User: The target is an ArsR family transcriptional regulator from Desulfurococcaceae.

Target sequence: MKYNPGYWRLTPLYRLILEIVIDHPEGVSESDLIDILKKEHEVDVGKAELYKALMKLELSGYIQVEPVGKEFVIRLSPSFPELFK

Starting minibinder: PEEYARSLFRRIVESSSPDEVFAAIDEAMLVIIDNYDKLSSATLRALVDEFVAAAYRQKKLPEEVRREVRRLAEKFKRPFMRFLAWYVLNQNN

Structure prediction before any mutation:
Amino acid sequence: MKYNPGYWRLTPLYRLILEIVIDHPEGVSESDLIDILKKEHEVDVGKAELYKALMKLELSGYIQVEPVGKEFVIRLSPSFPELFK
Amino acid sequence: PEEYARSLFRRIVESSSPDEVFAAIDEAMLVIIDNYDKLSSATLRALVDEFVAAAYRQKKLPEEVRREVRRLAEKFKRPFMRFLAWYVLNQNN
């Protein structure tokens, strides 16, 4: 019925993360994501802030986060195109 | 943060306003996520269990809405518990 789950306003950080993940259809590791944010966008994010953002994006249906070894790998969610309908 | 989360859980259970319940659900998820690194894993597991339990104890809304409330709590539980399990195993980073 009236469903408003995780309608969290996208901040600049969330948007940057999504843009990076869209450009890496094979997936992007958290280390590479941190590097891209810092080097290409001048955003220096700590792991705690990154993990909070990743959890929120996953719950909103935008991405999938998979633990691989000692880090996360991030991909677009299969449901992502439906969120823009 | 524990006390605040639990006040949100009470609101989820006791409110007859769908808007108030969904706002409380959204805020509860944020509080748990935003404090994952500030609370013990035992406390976080307890909060997640209480959040889900609150969703199932809500009896004041129509069944269609209550079904959505339960779905949201379950949608939160699995990703968060997977993350927490990984985080605990890798806490010595």

Reply: Every structure and outcome here reflects a computed view of the interface, not a laboratory measurement.

User: Is the W86Q mutant a stronger or weaker binder than the start?

Reply: A far stronger one in the prediction, and it becomes the template, the design that further swaps build on. On binder helix 4, W86 lies against target Y51, P67, K70, E71 and F72 and hydrogen-bonds to the G69 backbone. Q86 keeps Y51 and F72 and bonds to the K70 backbone instead, while binder Y36 and D37 gain contacts with target A48. The slimmer polar side chain may let the binder settle better.

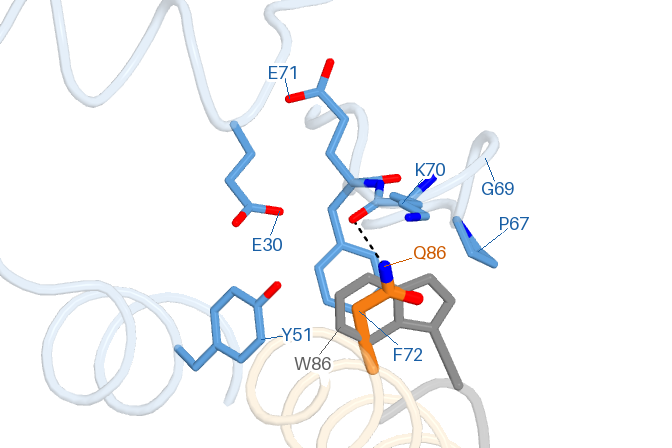
W86Q, with the old side chain gray, the new one orange and target residues blue, including Y51, K70 and F72. Dashes in these pictures mark polar contacts in a single prediction; some don't hold up in repeat predictions, and the text doesn't count them.

User: How does P79V affect the thermodynamic favourability of binding?

Reply: It is predicted to go up, so V79 joins the template. P79, on helix 4, only grazes target E58, whereas valine rests against E58 and L59, and binder K75 also reaches L59. Valine probably fills the space better, and it restores the backbone NH that proline lacks.

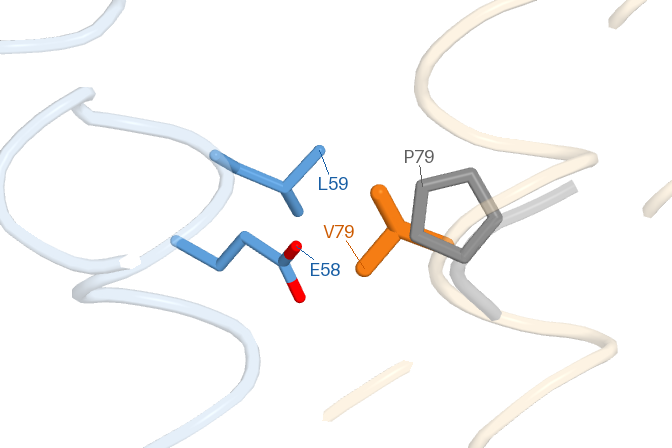
P79V beside target E58 and L59.

User: If the template acquires I33L, which way does binding move?

Reply: Downward, by the prediction, so I33 stays. From helix 2, isoleucine touches target W8, K52, M55 and K56. Leucine trades W8 and K52 for L59, and binder D34 loses its backbone hydrogen bond to K52. Since the side chains are equal in size, shape seems to matter.

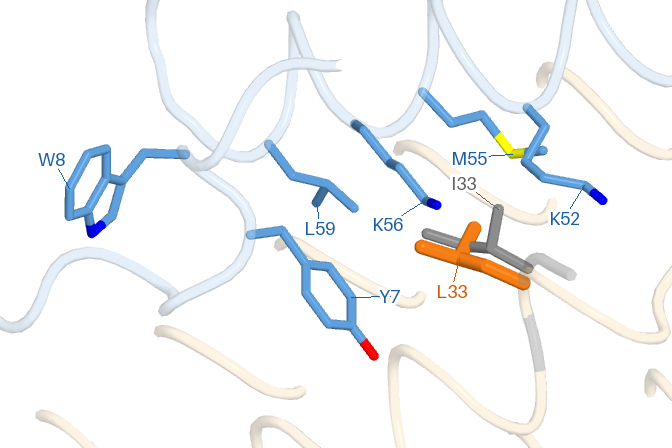
I33L among target W8, K52, M55, K56 and L59.

User: Does E68D push affinity up or down?

Reply: Neither, as modelled, and the template stands. E68, on helix 4, meets target M1, K2 and Y3 and bonds to the Y3 backbone. The shorter aspartate makes no lasting contact, suggesting that this hold on the target's N-terminus adds little.

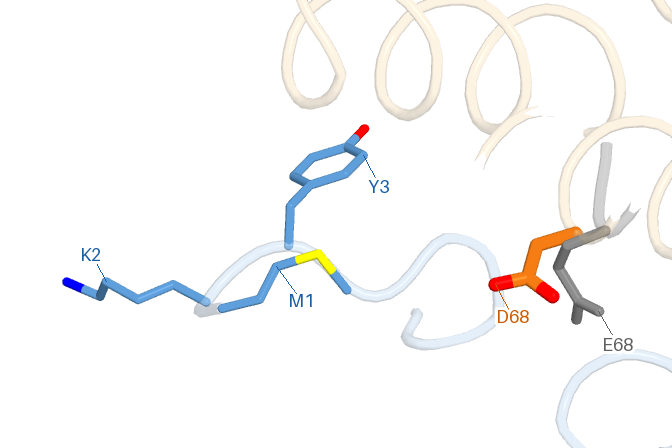
E68D near target M1, K2 and Y3.

User: True or false: L30E costs some binding.

Reply: False; predicted binding is retained, though the template keeps L30. This helix 2 leucine leans on target W8 and K56, while glutamate forms a salt bridge with K56. The charge pair may compensate for the lost packing.

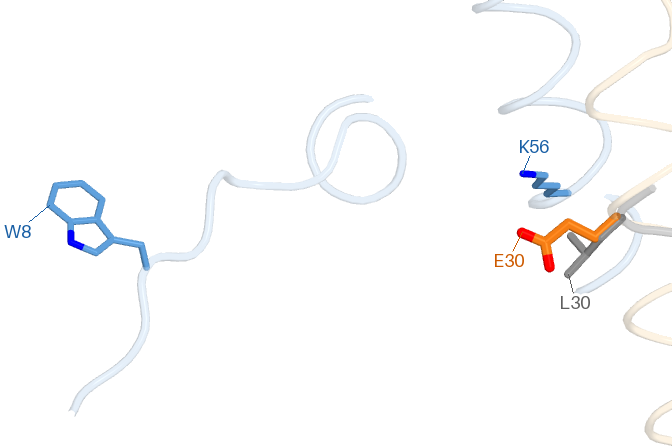
L30E with target W8 and K56.

User: Does the D37E mutant lose affinity?

Reply: No, computed affinity is preserved, and D37 stays. Either acid in this binder loop touches target A48 and forms a salt bridge with K52, so the extra length appears unimportant.

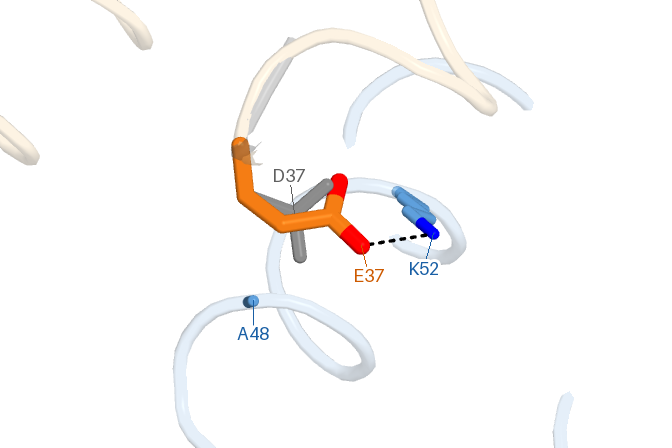
D37E beside target A48 and K52.

User: Is the D26M mutant stronger or weaker than the template?

Reply: Neither; it is expected to bind equivalently and is not kept. D26, on helix 2, hydrogen-bonds to target Y3. Methionine lies against target N4 and Y7 instead, and binder E68 lets go of K2 and Y3. Contacts with this end of the target again seem dispensable.

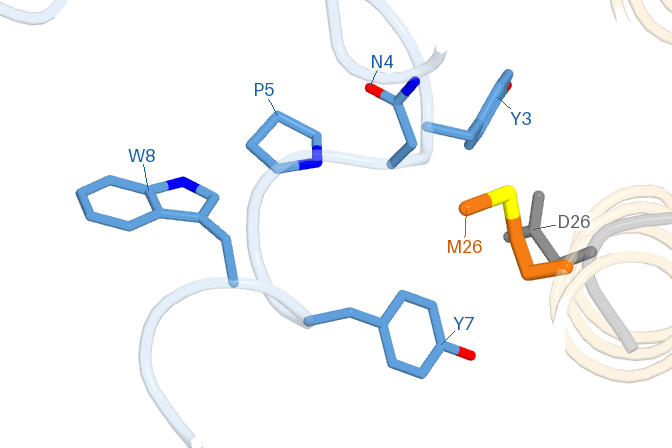
D26M near target Y3, N4 and Y7.

User: What does Y87R do to the favourability of binding?

Reply: It is about unaffected in the prediction, so Y87 remains. This helix 4 tyrosine sits against target A48 and Y51, while arginine finds no stable partner and binder Y36 loses touch with A48. The contacts do not explain why these losses are tolerated.

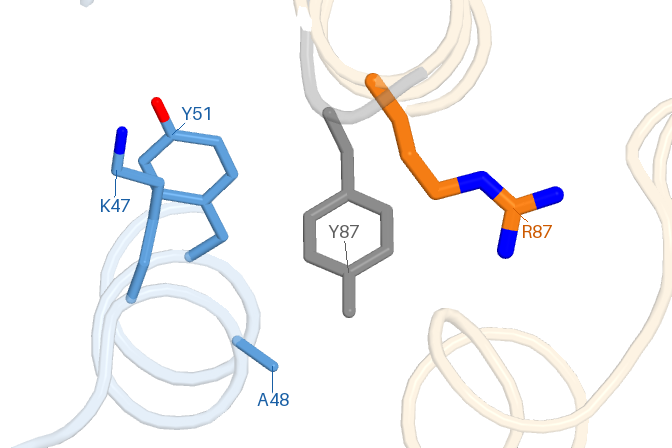
Y87R with target K47, A48 and Y51.

User: Suppose the template takes on E68T. Where does binding go?

Reply: Probably nowhere; the prediction stays flat and the template is unchanged. Like aspartate, threonine gives up the contacts with target M1, K2 and Y3, supporting the idea that they contribute little.

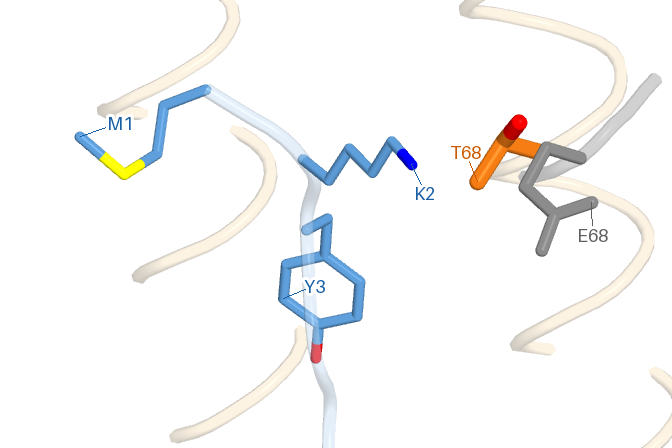
E68T near target M1, K2 and Y3.

User: In your view, does Y36L move affinity up or down?

Reply: Up, as predicted, and L36 enters the template. In the binder loop, Y36 presses against target A48, Y51, K52 and M55 and bonds to the A48 backbone. Leucine only brushes these residues, and binder Y87 replaces N90 against target K47. Lighter contact does not readily explain a gain, though the bulky ring may have crowded the site.

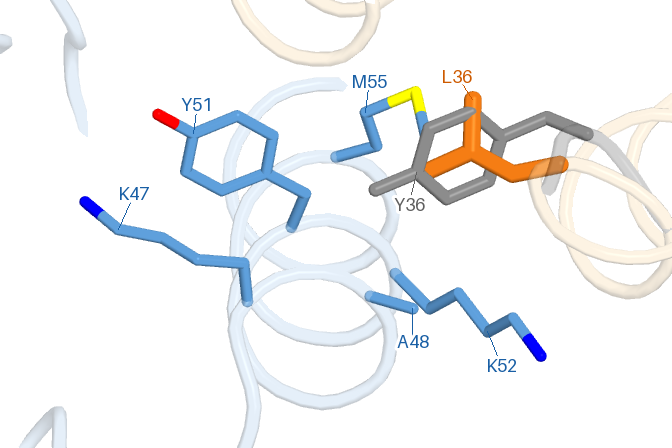
Y36L among target K47, A48, Y51, K52 and M55.

User: True or false: K75E sacrifices some binding.

Reply: False; modelled binding holds, and K75 stays. The helix 4 lysine rests on target L59, which glutamate only skims. Neither that contact nor the charge appears decisive.

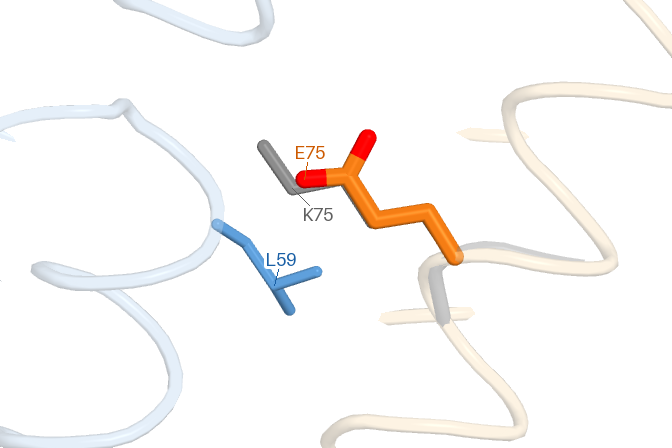
K75E beside target L59, with the old binder laid onto the new pose.

User: Is affinity lost in the A42E mutant?

Reply: No, it is predicted to be preserved, and the swap is not carried forward. Position 42 is on binder helix 3, where neither alanine nor glutamate steadily engages the target.

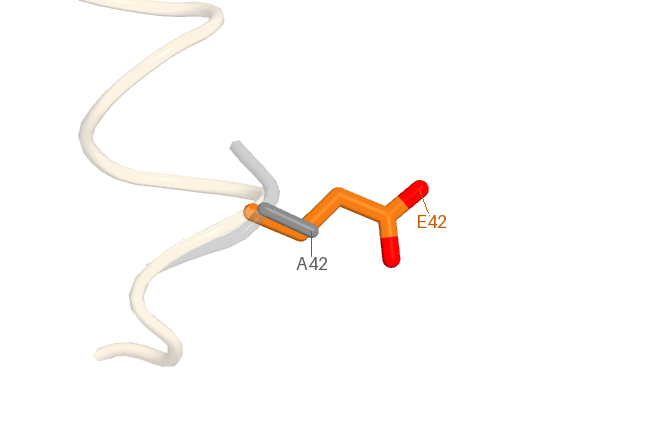
A42E, with no target residue close enough to draw.

User: Which describes the F83G mutant: stronger than the template, or weaker?

Reply: Weaker, in the prediction, so F83 stays. From helix 4, its ring nestles among target Y51, L54, M55, V65 and F72. Glycine has only faint contact with Y51, M55 and F72, and probably leaves this hydrophobic pocket unfilled.

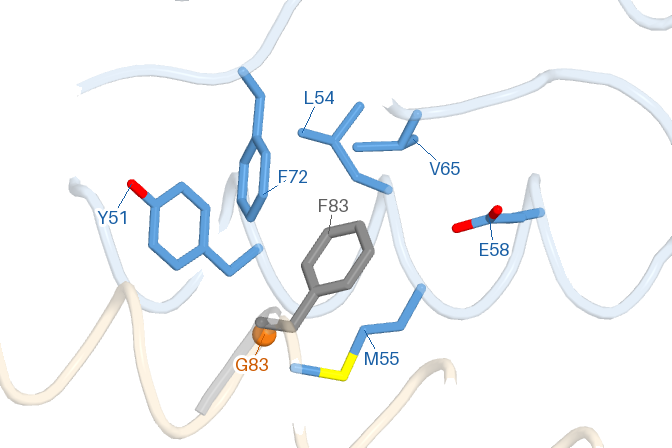
F83G among target Y51, L54, M55, V65 and F72.

User: How does the favourability of binding respond to K75R?

Reply: It is computed to stay level, so the template keeps K75. Arginine retains the contact with target L59 and adds hydrogen bonds to the E58 and L59 backbones. With lysine, glutamate and arginine all comparable, this position looks permissive.

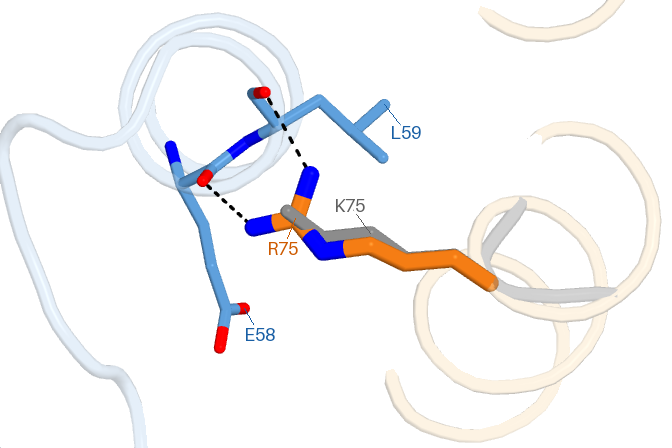
K75R with target E58 and L59, the old binder overlaid on the new pose.

User: With F80N in the template, which direction does binding take?

Reply: Downward, according to the prediction, and F80 remains. This helix 4 phenylalanine lies against target M55, which asparagine hardly reaches. A small polar amide is probably a poor cover for the nonpolar methionine.

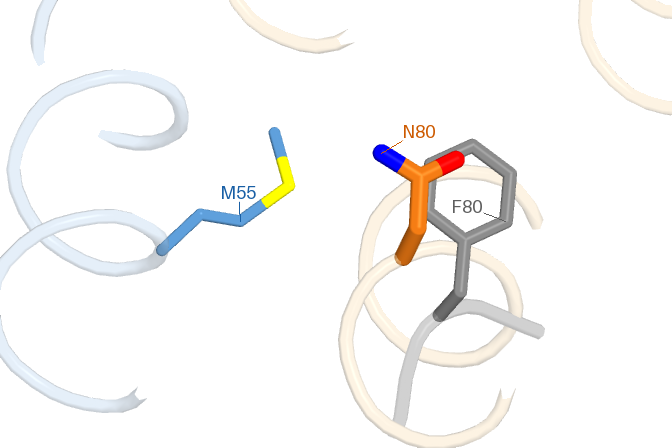
F80N beside target M55.

User: Would you say D37Y raises or lowers affinity?

Reply: It lowers predicted affinity sharply, so D37 stays. Tyrosine touches target A48 and K52 and bonds to the A48 backbone, but the salt bridge to K52 disappears, as does binder D34's backbone hydrogen bond to that lysine. Since glutamate is tolerated here, the lost negative charge is a likely cause, perhaps along with the ring's bulk.

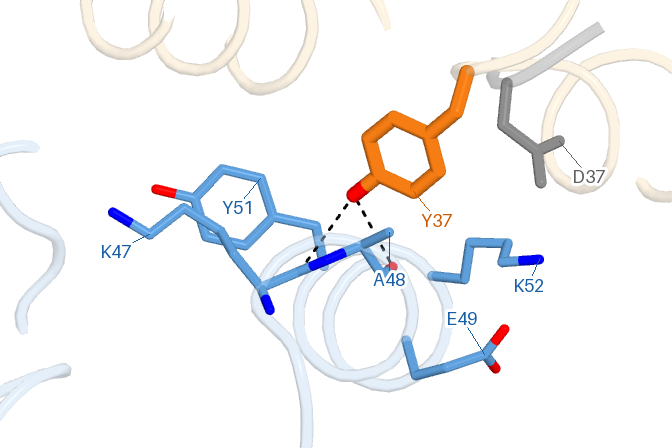
D37Y near target K47, A48 and K52.

User: Does the F83L mutant give up any affinity?

Reply: Yes, modelled affinity is lost, and the template keeps F83. Leucine still meets target Y51, L54, M55 and F72 but misses V65. Together with the glycine mutant, this suggests that the pocket prefers a full aromatic ring.

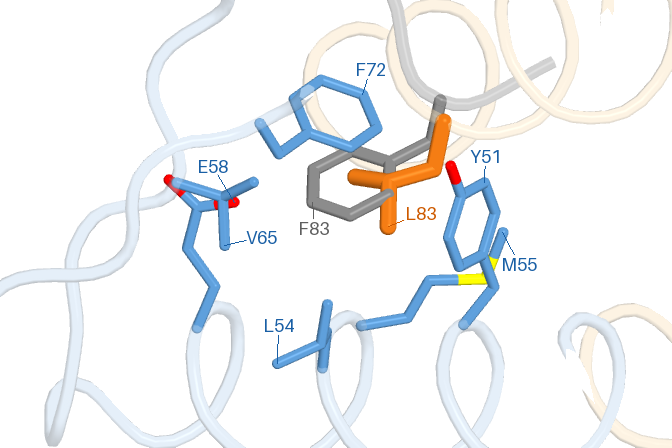
F83L among target Y51, L54, M55, V65 and F72.

User: Which design is best overall?

Reply: The one carrying W86Q, P79V and Y36L. It is predicted to bind far better than the start, with a confidently modelled interface.

Final sequence: PEEYARSLFRRIVESSSPDEVFAAIDEAMLVIIDNLDKLSSATLRALVDEFVAAAYRQKKLPEEVRREVRRLAEKFKRVFMRFLAQYVLNQNN

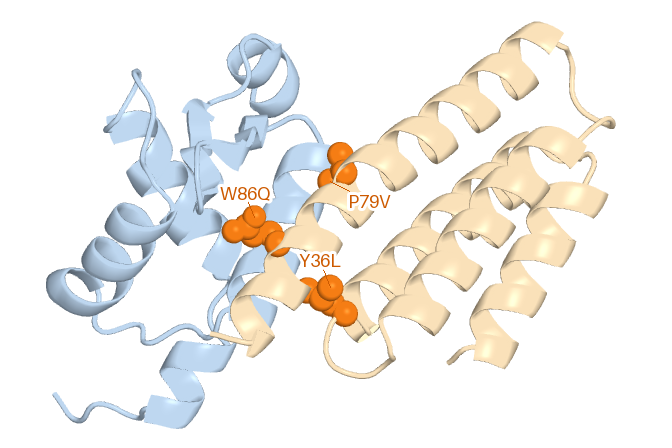
The final complex, with the target pale blue, the binder pale orange and the side chains changed by Y36L, P79V and W86Q as orange spheres.

User: What does this target want from a binder?

Reply: The predictions favor well-fitted nonpolar side chains around target Y51, M55, L59 and F72. On the binder, that means an aromatic F83 in the pocket, F80 over M55, valine rather than proline at 79, and isoleucine rather than leucine at 33. Bigger is not always preferred: glutamine outranks tryptophan at 86, and leucine outranks tyrosine at 36.

They also favor an acid, D or E, at binder 37, facing target K52. Binder D34 and R82 form salt bridges with target K56 and E58 respectively, though no swap tests them. Binder positions 26, 30, 42, 68, 75 and 87 tolerate the swaps tried, and reaching the target's N-terminus seems to offer little. The predictions argue against shrinking F83, making position 80 small and polar, or replacing the acid at 37 with a bulky neutral ring.